# Fitting a minibinder to a Bet v I/Major latex protein domain

How can a small protein grip a surface that mixes charged groups, an exposed tryptophan, greasy side chains and a run of glycines? Charges need partners, nonpolar groups need cover, and glycines offer little but backbone. This was the problem posed by a site on a Bet v I/Major latex protein domain-containing protein from Cuscuta.

Target sequence: MRSSSPMAAGQEEVPEWIGKATAKLQGPKPHQVWSVLVEDFCNIHRWLPAVDDCWQVAGVKGEVGAVRCVATGGGKKLCNETLISVDHGARCLSYRALENNVGIHRYVSTMKVLPAAEGGGGDDEAPGCRIEWSYEADPLDGMSRERFDGLIRNHLDGMVENLEKTFPLNS

Starting 64-residue binder: MKKFEEMNDKEKKEYVKQFRKAFRELTSKLFESGILNSEGYAKLVEAVGERYPAKYWDDDDDII

In silico complex, binder last:
């Protein structure tokens, strides 16, 4: 039996977007990728070629509460994002959107560095790993879920390309 | 040396691409030194955008 009391709870019926992209890397070691994600959180444009600029707004590098601004759309689209969790043991971090001019109300993203599949060999010293990039978001106006997934995939593919160039398999 | 308005569309796109690369390098240093903040960055981008048509500057990807 559905209660009619919480009519103001119409916000609870807004569809949520949840998605995930995964990529394999051949050359980079897990700890190298993890160091990039944590140490360059506020300089992620060095690794994400579709990001025009990124800079630190607040907090301490690599720590929860660090705030970055990410610029896309030729520098016209700006989003502040804060690091909300960092687990060095699991190589997993999460961040969420704050002030922005792109219409984001809620966006939480998680990036995780995983060993290469079952053959994750010599741990941190063996080349190869996977990146898992997932998100939870309120739908954005003027955007399909499928297009949003494509943008995430495009960012991840660009990051993989740059990481492979920086940490090649036969370096 | 060719002026920007004398370039064809392919030349203009390449010129703006190189300018964006130099712009990013400069703004990164200005952010690191504390001279530039988010408001200042937005004003710089606006000024550049008034100079170059959007089709040469804007790639339309708006992911965070």
């Amino acid at each position: 039996m559905r209660s009619s009391s919480p009519m103001a709870a119409g916000q609870e019926e807004v569809p949520e977007w949840i998605g995930k992209a995964t990529a394999k890397l051949q050359g980079p070691k897990p700890h190298q990728v993890w160091s990039v994600l944590v140490e360059d959180f506020c300089n992620i444009h060095r690794w994400l070629p579709a990001v025009d600029d990124c800079w630190q707004v607040a907090g301490v590098k690599g720590e929860v509460g660090a705030v970055r601004c990410v610029a896309t759309g030729g520098g016209k689209k700006l989003c502040n994002e804060t690091l909300i969790s960092v687990d060095h043991g699991a190589r997993c971090l999460s961040y969420r959107a704050l002030e922005n001019n792109v219409g984001i109300h809620r966006y939480v993203s998680t990036m995780k560095v995983l060993p290469a599949a079952e053959g994750g060999g010599g741990d941190d010293e063996a080349p190869g790993c996977r990146i898992e990039w997932s998100y939870e978001a309120d739908p954005l106006d003027g955007m399909s879920r499928e297009r949003f997934d494509g943008l995430i995939r495009n960012h991840l593919d660009g990051m993989v390309e740059n990481l492979e160039k920086t940490f090649p398999l036969n370096s | 040396m060719k002026k920007f308005e004398e370039m064809n569309d392919k030349e203009k796109k390449e010129y703006v691409k190189q300018f964006r690369k130099a712009f990013r390098e400069l703004t990164s240093k200005l952010f690191e030194s504390g001279i530039l903040n988010s408001e200042g960055y937005a004003k710089l981008v606006e000024a550049v955008g008034e100079r170059y048509p959007a089709k040469y500057w804007d790639d339309d990807d708006d992911i965070i």

Every structure and binding effect described here was computed, and none was observed in an experiment. Each step made one or more swaps in the parent, the best design up to that point, and was judged against it.

## Step 1: R24K/D60N

Binder R24, in helix 1, lay against target H45 and hydrogen-bonded to the target's D52 backbone. Loop residue D60 grazed target K77 and R147. Computed binding fell sharply, and no reliable pose emerged. Lysine keeps arginine's charge but lacks its broad hydrogen-bonding head, which may have mattered, though either swap could have been responsible.

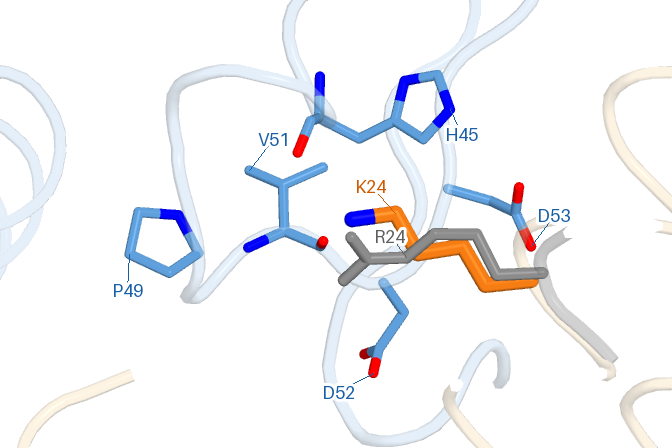
R24K overlaid on the parent's pose near target H45 and D52, with the old side chain gray, the new one orange and target residues blue, as in all close-ups. Dashes in these pictures mark polar contacts in a single prediction; some don't hold up in repeat predictions, and the text doesn't count them.

## Step 2: S28T/S38T

S28 in helix 1 hydrogen-bonded to target H45, while S38 in helix 2 both bonded to and rested on target W55. The variant was expected to be a stronger binder and became the parent. Both threonines kept these contacts, although R24 lost its bond to the target's D52 backbone and I63 left target L151. The contacts did not explain the gain; perhaps an added methyl group held a hydroxyl more firmly in place.

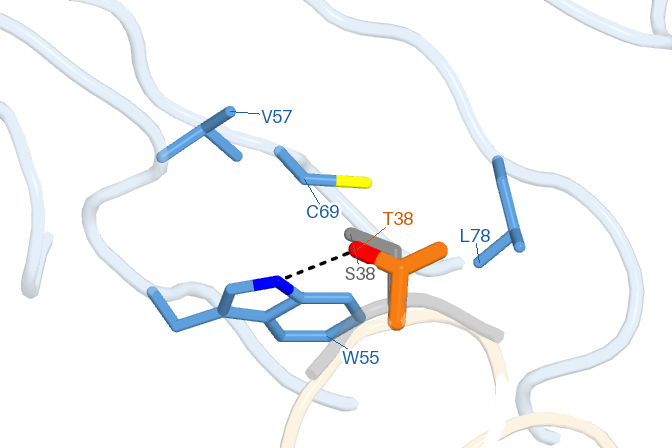
S38T beside target W55 and L78.

## Step 3: G49H

G49, in helix 2, had no steady contact with the target. Histidine brought a predicted gain and was carried forward. It hydrogen-bonded to the backbone of target G74 and leaned on target K76. A polar ring probably suited this glycine-rich loop, where the backbone is the main thing to hold.

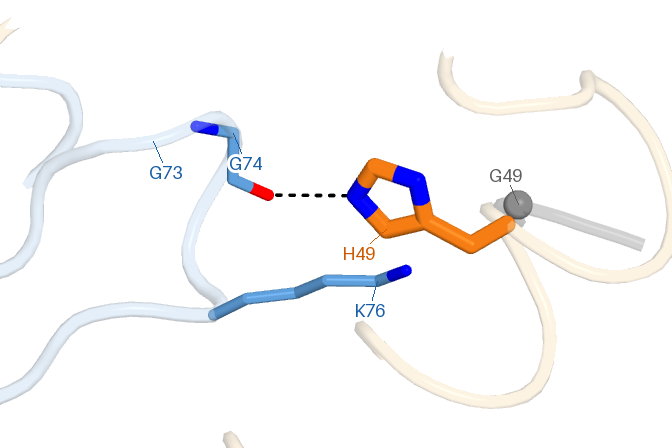
G49H with target G73, G74 and K76.

## Step 4: R20I/D60T

R20 in helix 1 formed a salt bridge with target D52, whereas D60 now had no regular partner. By the model, this variant was far less likely to bind, and its placement was uncertain. Isoleucine cannot pair with a carboxylate, making the lost bridge the likelier cause.

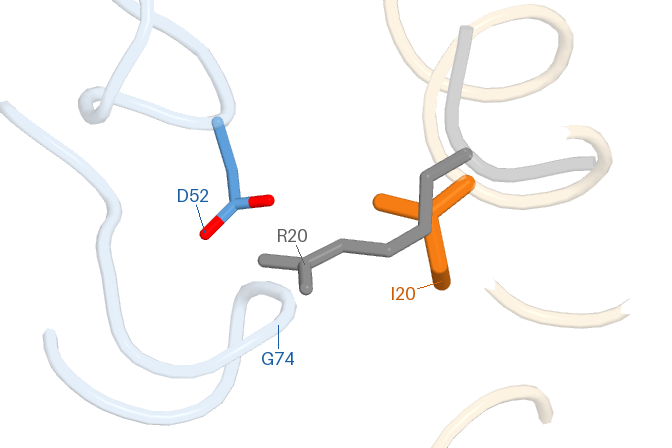
R20I superimposed on the parent's pose near target D52 and G74.

## Step 5: F31R/A54F

F31 in helix 1 packed against target W55, and loop residue A54 made no lasting contact. The result was a large predicted loss. Yet R31 stayed on W55 and bridged to target D53, F54 met target G73 and K76, and R24 reached target P49. Meanwhile, binder Y41 lost its hydrogen bond to D53 and its packing on target L78. The new contacts may have come at the expense of better ones.

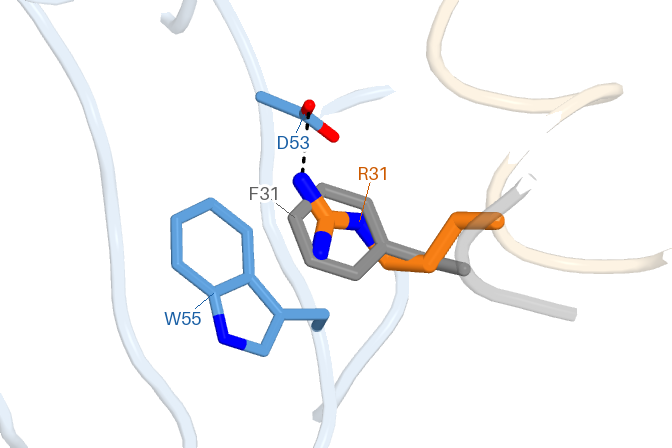
F31R beside target D53 and W55.

## Step 6: R24M

In this parent, R24 rested on target H45 and hydrogen-bonded to the backbones of target H45 and V51. Methionine sent computed binding steeply down. The binder adopted a different pose, with M24 making no steady contact. A long side chain unable to donate hydrogen bonds was apparently not enough.

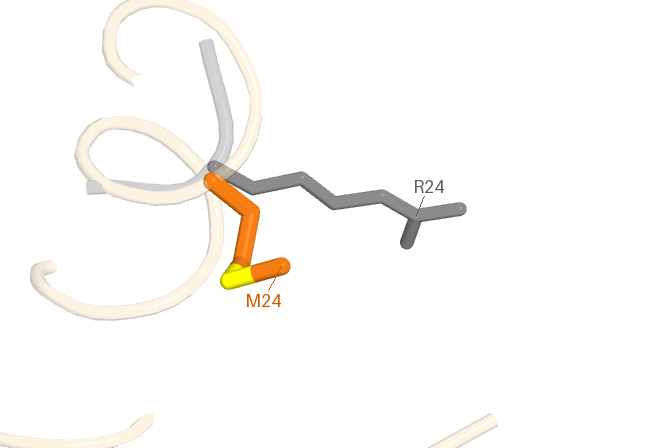
R24M, with the old binder laid onto the new pose and no target residue near enough to draw.

## Step 7: F23L/R24H

F23 in helix 1 only brushed target D53, while R24 held the backbone at target H45 and V51. A much weaker binder was predicted, with no dependable pose. Histidine probably lacked the reach for arginine's bonds, although F23L may have contributed.

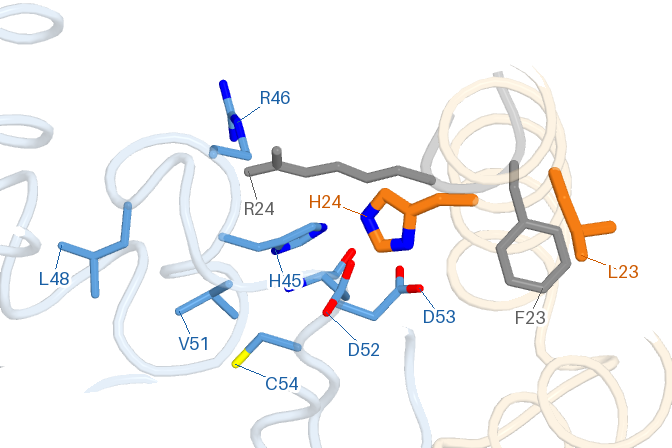
F23L/R24H placed on the parent's pose near target H45, V51 and D53.

## Step 8: F31V/D61S

F31 covered target W55, and D61 in the tail skimmed target K77 and L151. Computed binding dropped a long way. V31 still touched W55, and S61 met target A50 and bonded through its backbone to target T72. Further contacts appeared, including binder T28 with target D53 and binder I64 with target L48. These did not explain the loss, but valine's smaller surface was a plausible cause.

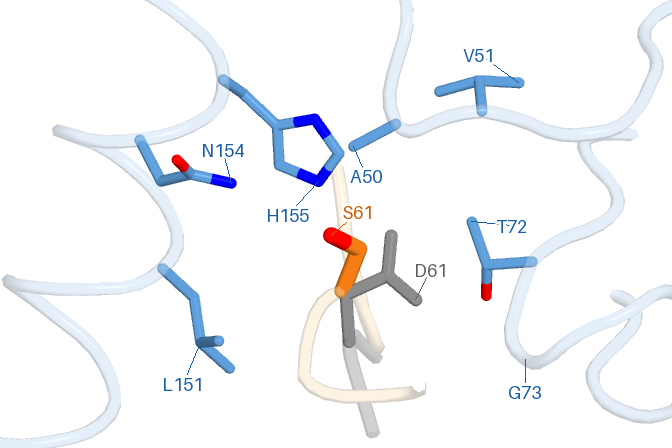
D61S near target A50, T72 and L151.

## Step 9: Y41L

Y41 in helix 2 hydrogen-bonded to target D53 and nestled among target D53, W55, A71, G75 and L78. With leucine, the design was far less likely to bind, by the model, and had no credible pose. Leucine offers neither the broad ring nor the hydroxyl, and both probably helped.

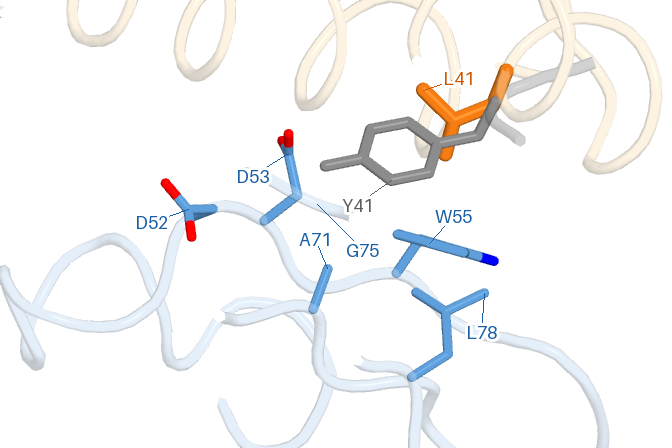
Y41L overlaid on the parent's pose near target D53, W55 and L78.

## Step 10: D60N

D60 had no consistent target contact. Computed binding was essentially unchanged, so the parent stayed. N60 found no partner either. This tolerance pointed to R24K as the cause of the loss in step 1, albeit in an earlier parent.

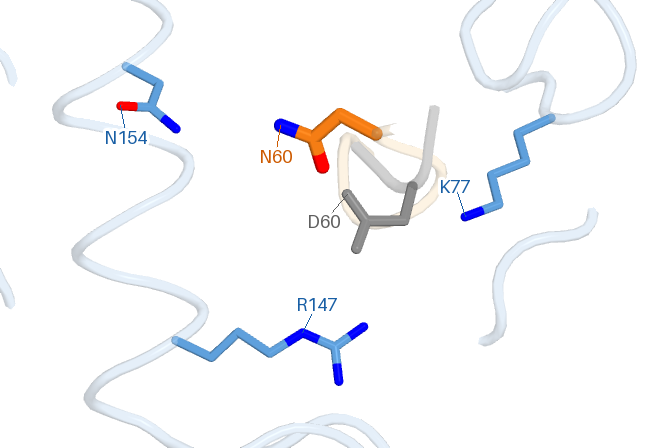
D60N with target K77, R147 and N154.

## Step 11: D60E/I63L

D60 was unengaged, while I63 in the tail packed against target F148, L151 and H155. The pair brought neither a predicted gain nor a loss, and was not kept. E60 remained free and L63 merely grazed L151, suggesting that this tail packing contributed little as it then stood.

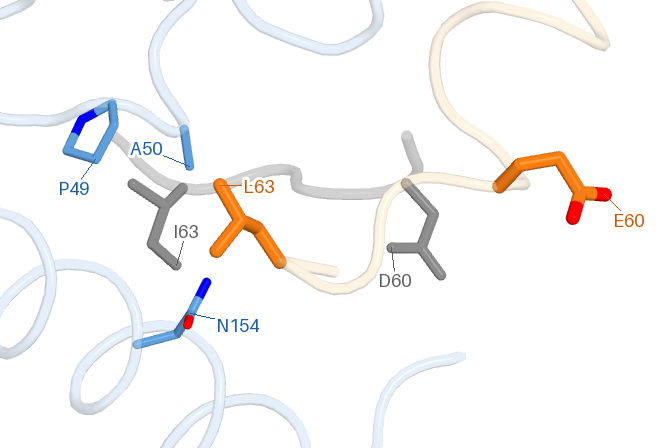
D60E/I63L near target P49, A50 and N154, with the old binder laid onto the new pose.

## Step 12: R20A/D59A

R20 paired with target D52, and loop residue D59 sat close to that same negative charge. The variant was expected to be a far weaker binder, and could not be placed reliably. Any relief from removing the repulsion was presumably outweighed by losing the salt bridge.

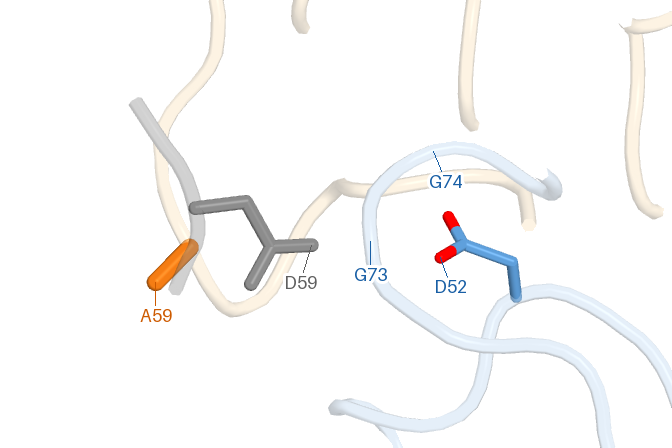
D59A superimposed on the parent's pose near target D52, G73 and G74.

## Step 13: F23R/D62S

F23 lightly touched target D53, while D62 in the tail lay against target K77 and formed a salt bridge with it. Computed binding held level, and the parent was retained. R23 bridged to D53 and bonded to the target's G74 backbone, while S62 only skimmed target T72, K77 and L151. One salt bridge may simply have replaced another.

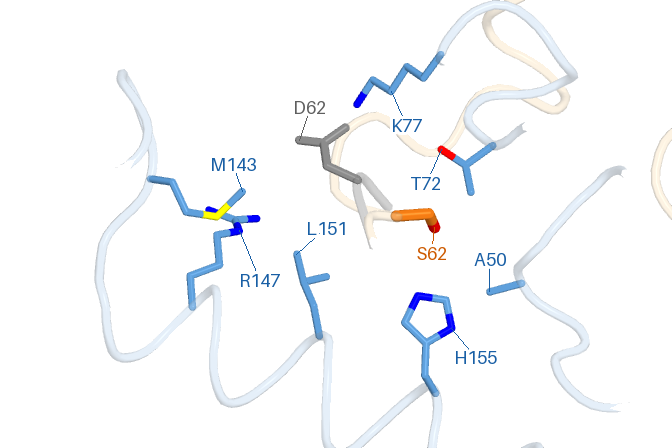
D62S with target T72, K77 and L151.

## Step 14: R20Q/H49F

R20 bridged to target D52, and H49 held the target's G74 backbone and touched its K76. A large predicted loss followed, with no trustworthy pose. Glutamine lacks the charge and phenylalanine the hydrogen-bonding nitrogens, so either swap could have done harm.

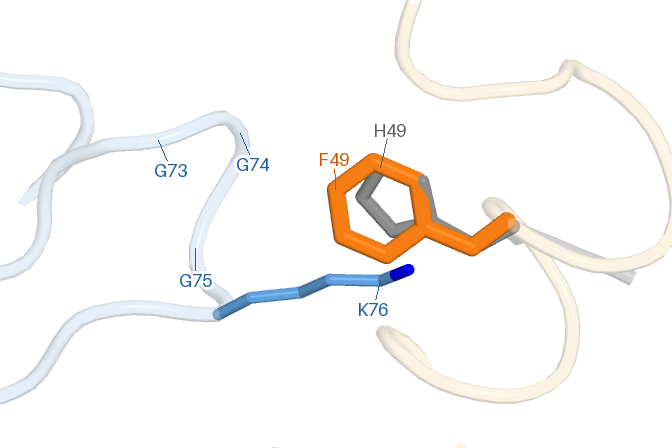
H49F placed on the parent's pose near target G74 and K76.

## Step 15: F31V

The swap of F31, which lay on target W55, was now made alone. Computed binding went far down. Valine still touched W55, but the pose shifted, suggesting that the aromatic ring helped seat the binder. F31V was therefore enough to account for step 8.

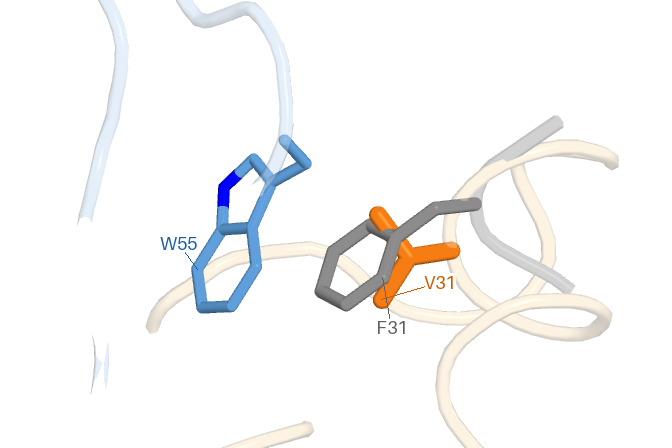
F31V beside target W55.

## Step 16: F31R/V45P

F31 packed on target W55, and V45 in helix 2 on target G75. The model made binding much less likely and gave no convincing pose. The aromatic ring was gone again, and proline may also have distorted the helix.

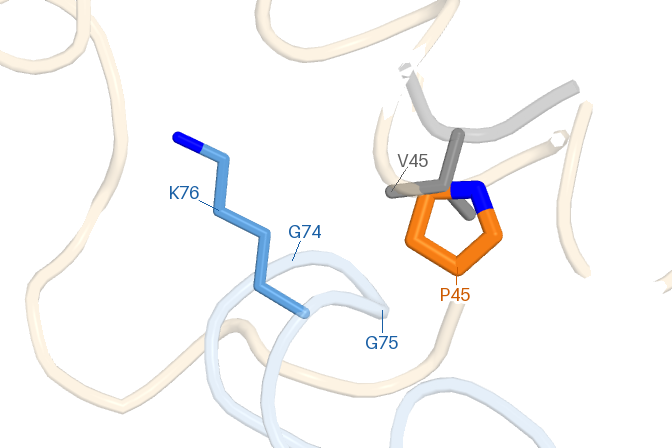
V45P overlaid on the parent's pose near target G74, G75 and K76.

## Step 17: T27F/V45A

T27 in helix 1 hydrogen-bonded to target D53, while V45 rested against target G75. This design was expected to bind far more weakly, and its pose was unresolved. Phenylalanine put bulk where a hydroxyl had served, and alanine offered less packing surface; their effects could not be separated.

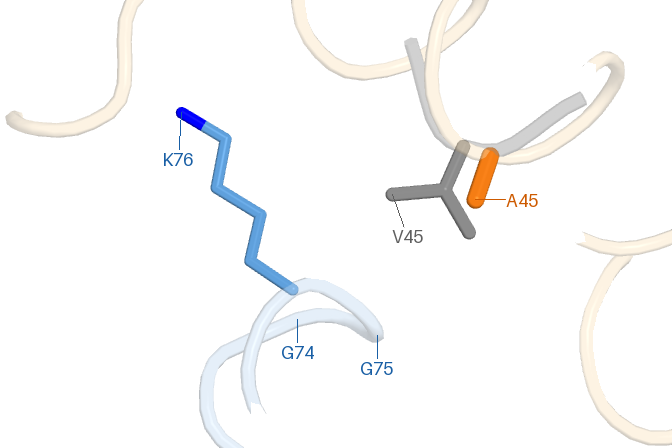
V45A superimposed on the parent's pose near target G74, G75 and K76.

## Step 18: D61S/D62S

D61 made glancing contact with target K77 and L151, and D62 formed a salt bridge with K77. Computed binding went up, and this design became the parent. S61 hydrogen-bonded to the target's G73 backbone. S62 packed on target F148 and L151 and bonded through its backbone to target H155. Binder I63 gained target Y107, and I64 gained target L48 and W133. Shedding both charges probably let the tail settle among these nonpolar groups, though neither swap was tested alone.

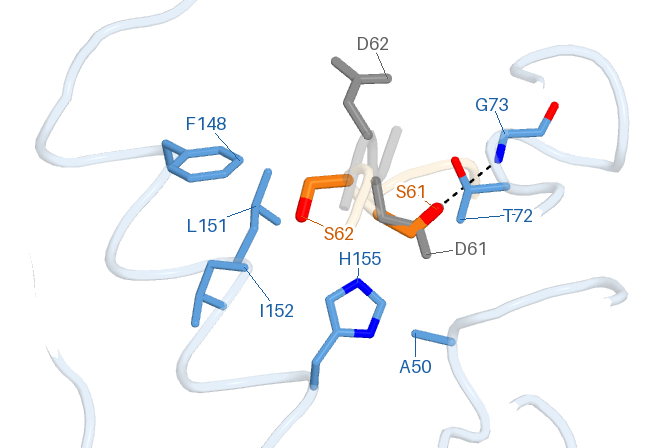
D61S/D62S with target G73, F148, L151 and H155.

## Step 19: Y41I

Y41 still bonded to target D53 and packed among target W55, A71, G75 and L78. Isoleucine caused a large predicted loss and left no reliable pose. As with leucine, an aliphatic side chain apparently could not do tyrosine's combined polar and packing work.

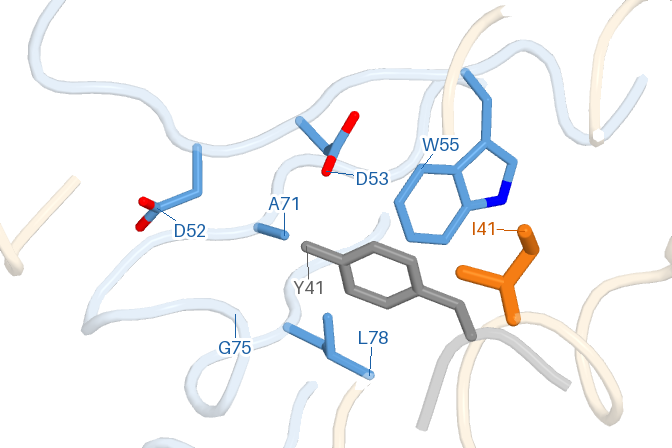
Y41I placed on the parent's pose near target D53, W55 and L78.

## The overall best design and what this target wants

The best design came from step 18 and carried S28T/S38T/G49H/D61S/D62S. It was expected to be a much stronger binder than the start, and its interface was modelled with confidence.

Final sequence: MKKFEEMNDKEKKEYVKQFRKAFRELTTKLFESGILNTEGYAKLVEAVHERYPAKYWDDDSSII

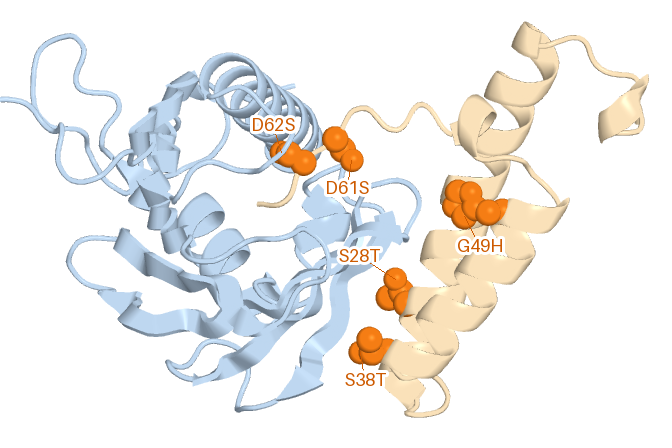
The final complex, with the target pale blue, the binder pale orange and the side chains that differ from the start as orange spheres.

In helix 1, the predictions favored R24 for bonding to the backbone at target H45 and V51, and an aromatic F31 on target W55. They also favored R20 opposite target D52, although it was only ever swapped alongside another residue. The hydroxyls of T27 and T28 served target D53 and H45.

In helix 2, they favored Y41, with its ring against the target and a hydrogen bond to D53, and T38 on target W55. V45 and a hydrogen-bonding H49 met the target's glycine-rich loop.

In the tail, the model preferred small, neutral residues at 61 and 62 together, with I63 and I64 lying among nonpolar and aromatic target side chains. Binder D60 and E32 ended up in salt bridges with target R147 and R46, respectively, though position 60 had earlier tolerated change.

The predictions argued against replacing either arginine, trading F31 or Y41 for aliphatic residues, or adding contacts that disturb these anchors.